# Mutating an antibody Fv against an SCP2 sterol-binding domain

The target was an SCP2 sterol-binding domain-containing protein from a Myxococcales bacterium.

Target sequence: MPDASTSFTRDIPERIAKNPARASLIGATFVFRITGEGGGTWTVALKDNAGVVPGEAEDADCTLTMTHDAWREISDHPGRAMHHFTSGVVQVTGNAMLAIKLPAIIG

Starting Fv, numbered sequentially along each chain: VH: EVQLVESGGGLVQPGGSLRLSCAASGFTITDNEIHWVRQAPGKGLEWLGEIDAYDGYTDYADSVKGRFTISADTSKNTAYLQMNSLRAEDTAVYYCARVEGEEWSAYIYYWGQGTLVTVSS VL: DIQMTQSPSSLSASVGDRVTITCRASQDIGFQLAWYQQKPGKAPKLLIYSADILESGVPSRFSGSGSGTDFTLTISSLQPEDFATYYCQQYLYNPYTFGQGTKVEIK

Modelled complex:
């Protein structure tokens, strides 16, 4: 699986571009804080002008924080993604109910 | 070609035990989740449980929890369903299945042909 | 546990008819819903995943829609090979429950 930088700069933007109607159905802004070596912070906007930009939006509806190792491990095991929320591996703040919509854009 | 082949079904008395096998080919079980699903005659599909052979994680539906155990032998590329304290309502065709998915989602895509378990006195 | 309720339990239709099957989840599952087709004596076959993404090789007369709790499978023009039982399944949280099925029969 690609690292976080590749995911947020290439893969997720490509998925949004392939299906902008789905992005509009979600209609929310997400911040991803990927900590540790090779990580970063990205905003995934799924409102008007859907896309991914570096940095943290002030008006995010939902913020997800995890280590870069966790990002890669979740990507290597396509099942069980939602279990990582309950274990605390992925920390969620803001409107946590929006996190269940993320598989539709992350893949 | 990805294939899953169930075996070990048959007739068993109530209270008895039976072990089903799910032989995998075309992929390595260690890198995948295997699910078990059953279907009673003339009825719908019932999810029973899962195993992630990478770390040994398992989970079970309430209807079989405590009676059924899912395991894997990575050296044989095979998953198992150990069924104990069998009841008449466990009579069904049992399927094993492999998920497919991307980074954060997994859905059942590959199914075995099923093996019949009949629990009758 | 998330209960999945399909409607109708059965229907009769003619070749060429538009068929609609609904699936309701007892709680918000985002887009994490799959549809399967099953013919007598055979294992189920995946038709649609992520609520509306058609699996490769599945005819375009099949489509899915919905998000959250209400989902629909549509067959735009029923063909003879489509007479089967259809199941929805949520894959958000274990146990990954199926709907009770919808049998589509020849009128």
């Amino acid at each position: 699986m690609p690292d976080a930088s590749t995911s947020f700069t290439r893969d997720i933007p490509e998925r949004i571009a392939k299906n902008p109607a789905r992005a509009s159905l979600i209609g929310a802004t997400f911040v991803f804080r990927i900590t540790g070596e090779g990580g970063g912070t990205w905003t995934v906007a799924l409102k008007d002008n859907a896309g991914v930009v570096p940095g943290e939006a002030e008006d995010a509806d939902c913020t997800l924080t995890m280590t870069h190792d966790a990002w890669r491990e979740i990507s290597d095991h396509p099942g069980r993604a939602m279990h990582h929320f309950t274990s605390g591996v992925v920390q969620v703040t803001g409107n946590a109910m929006l996190a269940i919509k993320l598989p539709a854009i992350i893949g | 070609e990805v294939q899953l082949v169930e075996s070990g079904g048959g007739l068993v008395q109530p209270g008895g035990s039976l072990r089903l096998s799910c032989a995998a080919s075309g992929f390595t079980i260690t890198d995948n989740e295997i699910h078990w699903v059953r279907q009673a005659p003339g009825k719908g599909l019932e999810w029973l449980g899962e195993i992630d052979a990478y770390d040994g994680y398992t989970d079970y539906a309430d209807s079989v929890k405590g009676r059924f155990t899912i395991s894997a032998d990575t050296s044989k590329n095979t998953a198992y369903l150990q069924m104990n304290s069998l009841r008449a309502e466990d009579t069904a065709v049992y399927y094993c299945a492999r998920v497919e998915g991307e980074e954060w989602s997994a859905y059942i895509y590959y199914w075995g042909q099923g093996t019949l378990v009949t629990v009758s006195s | 546990d998330i209960q999945m309720t399909q409607s109708p339990s059965s229907l009769s239709a003619s070749v060429g008819d538009r068929v609609t099957i609904t699936c309701r989840a007892s709680q918000d599952i985002g887009f994490q819903l799959a549809w399967y087709q099953q013919k007598p004596g055979k294992a189920p076959k995946l038709l649609i995943y992520s609520a509306d993404i058609l699996e490769s090789g599945v005819p375009s007369r099949f489509s899915g829609s919905g998000s959250g709790t209400d989902f629909t499978l549509t067959i735009s023009s029923l063909q003879p090979e489509d007479f089967a039982t259809y199941y929805c399944q949520q894959y958000l949280y274990n146990p990954y429950t199926f709907g009770q099925g919808t049998k589509v029969e020849i009128k």

All structures and mutation effects described here were computed, and none was measured experimentally.

## Step 1: heavy-chain E102Y

The binder with heavy-chain E102Y was predicted to underperform the template, meaning the best design so far, here the starting Fv. In CDR-H3, E102 had formed a salt bridge with target R15 and rested against target G107. Tyrosine kept only the G107 contact, suggesting that the negative charge mattered. The mutation was dropped.

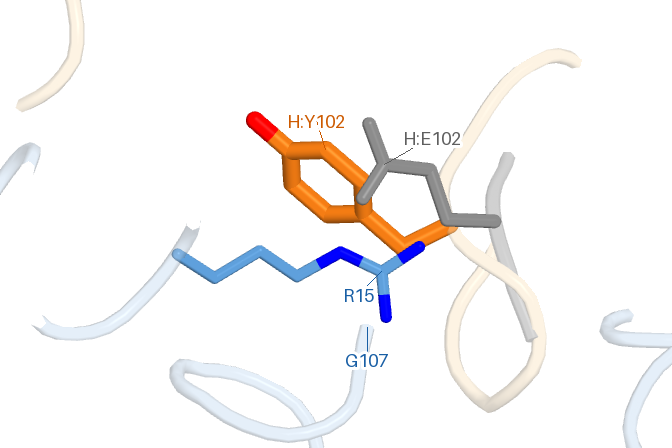
Heavy-chain E102Y is shown with target R15 and G107, the old side chain in gray, the new in orange and target residues in blue. The close-ups each come from a single predicted structure, whose polar contacts are dashed; the description keeps to bonds found in a majority of the models.

## Step 2: light-chain N94P

Judged against the template, the light-chain N94P variant's modelled hold was neither firmer nor looser. Neither residue at this CDR-L3 position touched the target consistently. Elsewhere, heavy-chain W104 reached target V90 and light-chain Q32 hydrogen-bonded to the backbone of target I100, without evident benefit. The template kept N94.

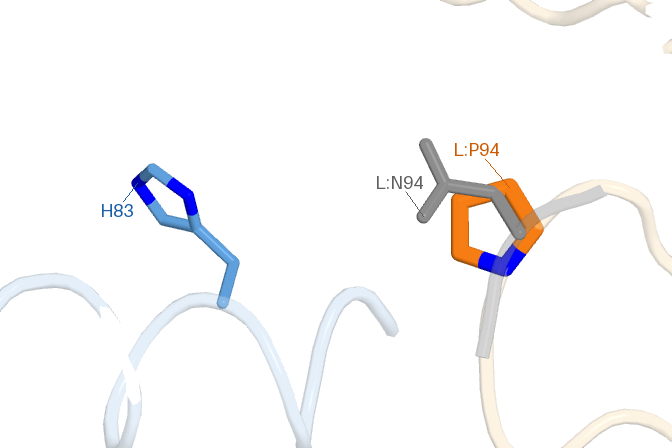
Light-chain N94P is shown with target H83.

## Step 3: heavy-chain A106P

The heavy-chain A106P variant, built from the template, was computed to be the weaker binder. This CDR-H3 alanine had lain against target P78, whereas proline met G79. Light-chain F31 also lost target K101, although light-chain Q32 gained a hydrogen bond to the target I100 backbone. Proline restricts backbone geometry and may have shifted the loop unfavorably. Alanine stayed.

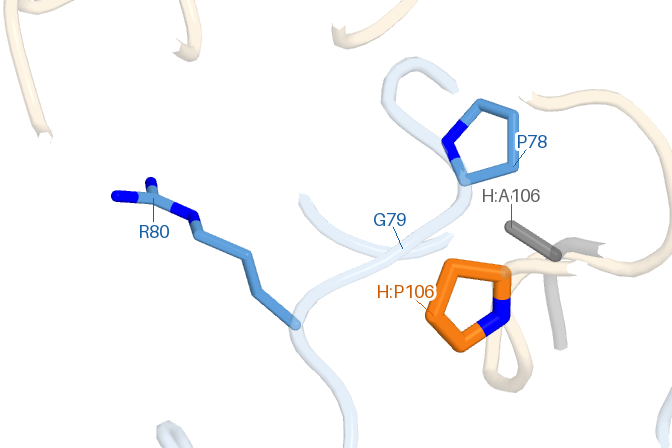
Heavy-chain A106P is shown with target P78, G79 and R80.

## Step 4: heavy-chain D55E

Heavy-chain D55E was predicted to render the binder far less potent than the template. In CDR-H2, D55 had shared target R80 with heavy-chain D52, each forming a salt bridge. The variant could not be placed reliably on the target, so its contacts were unknown. Glutamate keeps the charge but adds a methylene group, which suggests that length mattered here. D55 was retained.

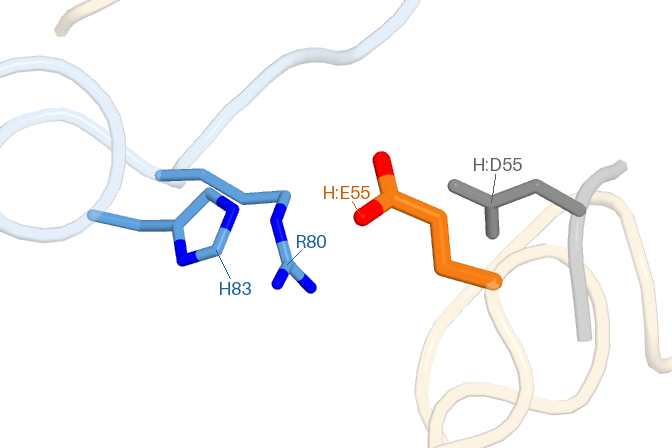
Heavy-chain D55E is shown with target R80 and H83.

## Step 5: heavy-chain W104F

The binder with heavy-chain W104F fell far below the template in predicted binding. This CDR-H3 tryptophan had nestled among target M66, W71, I74, A81, F85, P103 and I106, its backbone hydrogen-bonded to that of target G107. No trustworthy complex emerged with phenylalanine. The smaller ring probably could not fill this hydrophobic pocket, so even an aromatic replacement was costly. W104 stayed.

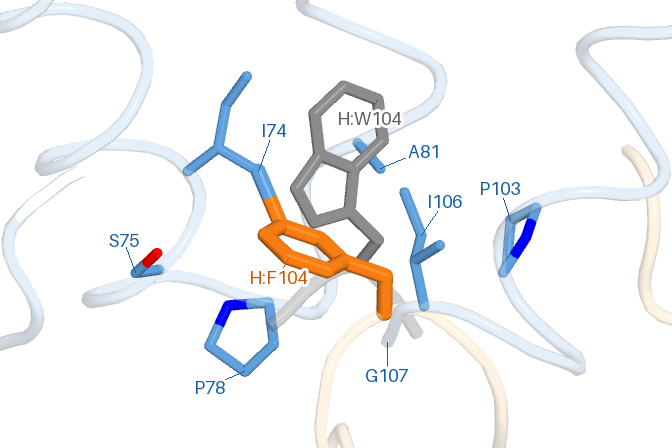
Heavy-chain W104F is shown with target I74, A81, P103, I106 and their neighbors.

## Step 6: light-chain Y96H

Compared with the template, the light-chain Y96H variant had a looser computed hold and was set aside. Neither side chain at this CDR-L3 position made a lasting target contact, so the contacts did not explain the loss.

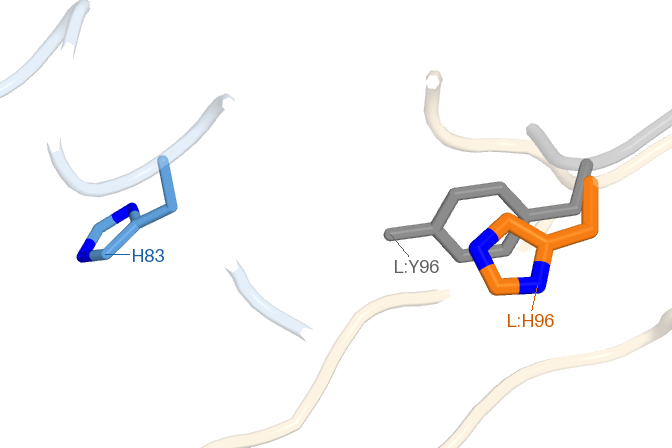
Light-chain Y96H is shown with target H83.

## Step 7: heavy-chain E33W

The heavy-chain E33W variant was built from the template and was expected to be much the weaker binder. In CDR-H1, E33 had sat against target G79, next to R80. The variant's placement was too uncertain to interpret, but a bulky, uncharged indole may have suited this target loop poorly. The template kept E33.

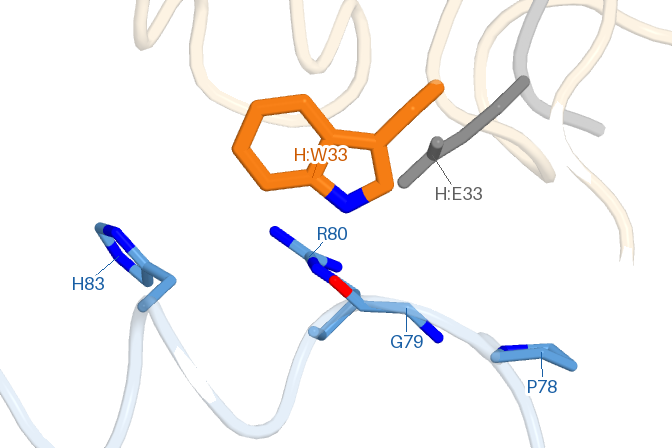
Heavy-chain E33W is shown with target P78, G79, R80 and H83.

## Step 8: heavy-chain S105I

Heavy-chain S105I left the binder far less potent than the template in the prediction. This CDR-H3 serine had only grazed target P78, P103 and G107, and isoleucine gave no dependable binding arrangement. A larger, branched side chain may have hindered neighboring heavy-chain W104 from seating, since light contact need not mean spare room. Serine remained.

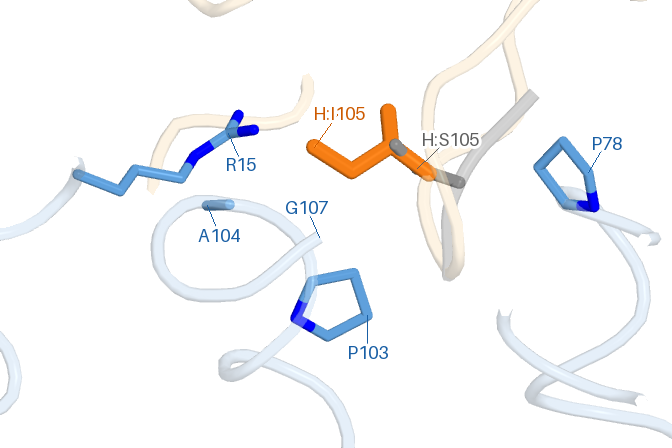
Heavy-chain S105I is shown with target R15, P78, P103, A104 and G107.

## Step 9: heavy-chain Y54L

The binder with heavy-chain Y54L roughly matched the template in predicted binding. Leucine leaned on target H77 as the CDR-H2 tyrosine had, so this contact apparently needed no aromatic ring. Meanwhile, heavy-chain E33 gained a salt bridge with target R80, and heavy-chain W104 lost touch with target A81. The mutation was not carried forward.

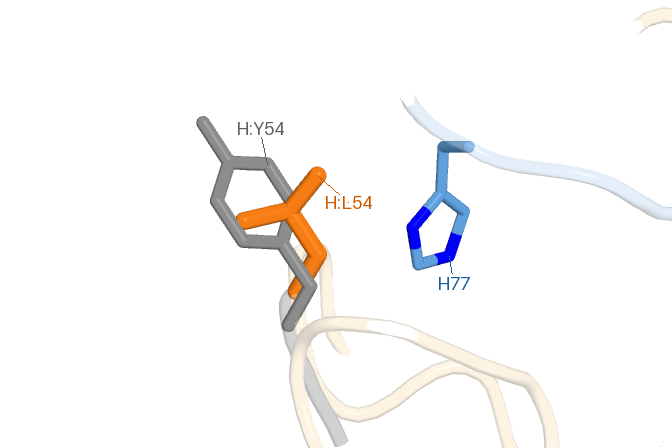
Heavy-chain Y54L is shown with target H77.

## Step 10: heavy-chain E103R

Judged against the template, the heavy-chain E103R variant's predicted hold was firmer. In CDR-H3, E103 had touched target S75 and formed a salt bridge with target R15, but it also lay near the like charge of target D11. Arginine turned that repulsion into a salt bridge, hydrogen-bonded to target S7 and lay against target P2, S75, I106 and G107.

The charge match and longer reach probably outweighed the costs. Besides the R15 pairing, these included the backbone hydrogen bond between heavy-chain W104 and target G107, and the contact of light-chain F31 with target K101. This variant became the template.

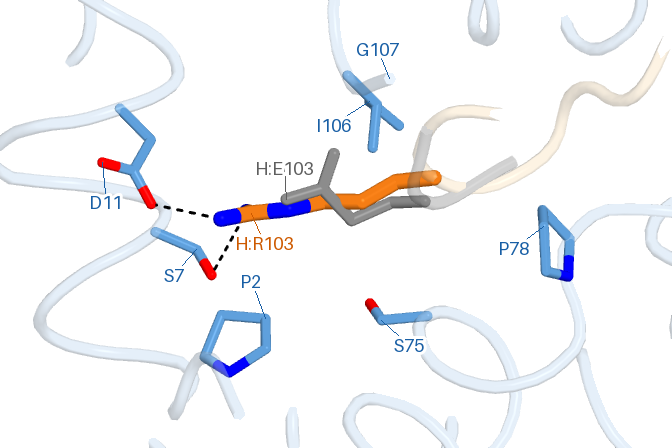
Heavy-chain E103R is shown with target P2, S7, D11, S75, P78, I106 and G107.

## Step 11: heavy-chain E102R

Built from the new template, the heavy-chain E102R variant was the weaker binder in the model. E102 had rested on target G107, though it no longer bridged to target R15, and arginine merely brushed target P78 and G107. Heavy-chain R103 lost target I106, and heavy-chain S105 lost a backbone hydrogen bond that this template made with target P78. Gains elsewhere, including a salt bridge from heavy-chain E33 to target R80, did not compensate. A positive charge near target R15 may have been unfavorable. E102 stayed.

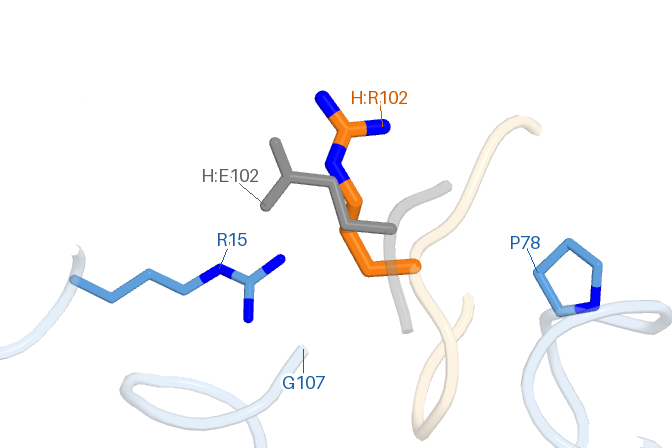
Heavy-chain E102R is shown with target R15, P78 and G107.

## Step 12: heavy-chain E33F

Heavy-chain E33F was expected to make the binder less potent than the template. Phenylalanine kept glutamate's contact with target G79 and added R80, while heavy-chain W104 reached target V90. However, heavy-chain R103 lost its salt bridge to target D11 and its contact with I106, and heavy-chain S105 lost its backbone bond to target P78. Together with E33W, this suggested that aromatic bulk here disturbed the wider fit. The mutation was discarded.

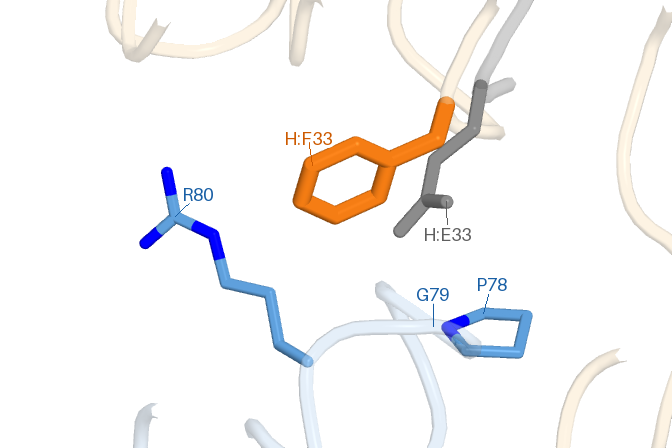
Heavy-chain E33F is shown with target P78, G79 and R80.

## Step 13: heavy-chain E102K

The binder with heavy-chain E102K underperformed the template in computed binding. Lysine touched target G107 as glutamate had. Heavy-chain R103 gained a backbone hydrogen bond with target G107 but lost I106, and heavy-chain S105 again lost its bond to target P78. Tyrosine, arginine and lysine all removed a negative charge near target R15, the simplest shared explanation for their results. The template was unchanged.

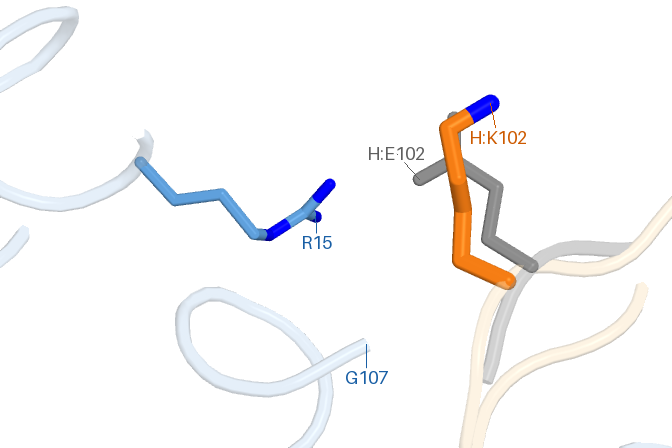
Heavy-chain E102K is shown with target R15 and G107.

## Step 14: heavy-chain G101S

Relative to the template, the heavy-chain G101S variant's modelled grip was looser. This CDR-H3 glycine had scarcely reached target P78, and serine settled against it. Yet heavy-chain A106 lost that same proline, and heavy-chain E33 lost target G79. New contacts from light-chain F31 and Q32 to target K101 and I100 did not make up the difference. The loop may have needed glycine's small size or flexibility, and G101 was kept.

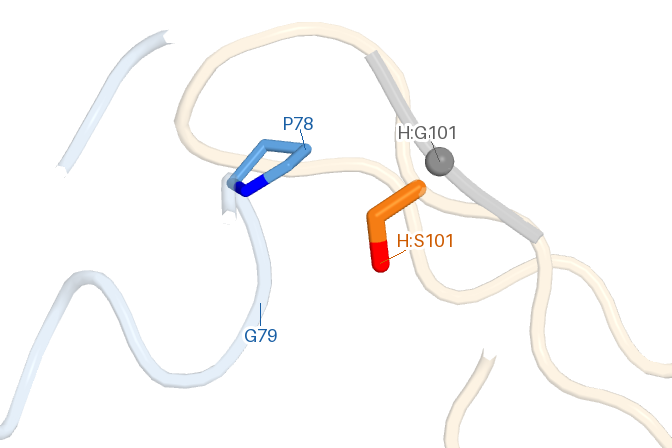
Heavy-chain G101S is shown with target P78 and G79.

## Step 15: light-chain S50E

The light-chain S50E variant, made from the template, was predicted to be the stronger binder. In CDR-L2, S50 had hydrogen-bonded to target R22. Glutamate kept the backbone hydrogen bond and formed salt bridges with target R15 and R22, and matching this basic patch probably drove the gain.

Elsewhere, heavy-chain E33 traded target G79 for a salt bridge with R80. Heavy-chain W104 exchanged target W71 for V90 and regained its backbone bond with G107, while heavy-chain S105 lost its bond to target P78. The mutation was kept.

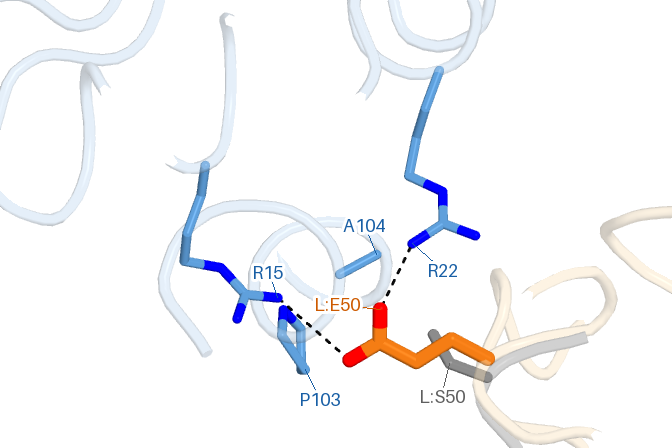
Light-chain S50E is shown with target R15, R22, P103 and A104.

## Heavy-chain E103R with light-chain S50E

The best design overall carried heavy-chain E103R and light-chain S50E. It was predicted to bind far better than the starting Fv, and its interface was modelled with confidence.

Final Fv: VH: EVQLVESGGGLVQPGGSLRLSCAASGFTITDNEIHWVRQAPGKGLEWLGEIDAYDGYTDYADSVKGRFTISADTSKNTAYLQMNSLRAEDTAVYYCARVEGERWSAYIYYWGQGTLVTVSS VL: DIQMTQSPSSLSASVGDRVTITCRASQDIGFQLAWYQQKPGKAPKLLIYEADILESGVPSRFSGSGSGTDFTLTISSLQPEDFATYYCQQYLYNPYTFGQGTKVEIK

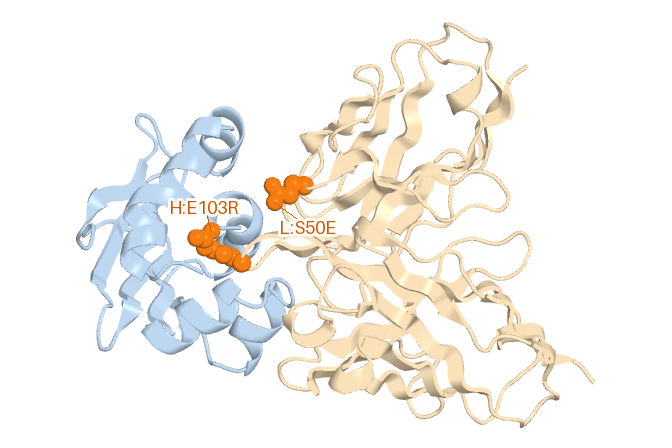
The whole final complex is shown with the target in pale blue, the binder in pale orange, and heavy-chain R103 and light-chain E50 as orange spheres.

## What this target wants from a binder

The predictions favored a large hydrophobic anchor surrounded by matched charges. Tryptophan at heavy-chain 104 filled the target pocket around I74, F85 and I106, and arginine at heavy-chain 103 paired with target D11. Acidic side chains suited the basic sites: heavy-chain E102 and light-chain E50 at target R15, light-chain E50 and D52 at target R22, and heavy-chain E33, D52 and D55 at target R80.

Light-chain F31 added nonpolar contact around target L25 and I26, as did light-chain L92 and Y93 at target M82, though these positions were never varied. Heavy-chain 54 accepted either tyrosine or leucine.

In the heavy chain, the predictions argued most strongly against shrinking W104, lengthening D55, or introducing isoleucine at 105 or tryptophan at 33. They also disfavored phenylalanine at 33, loss of the acid at 102, serine at 101 and proline at 106. At light-chain 96, they favored tyrosine over histidine even without a steady target contact.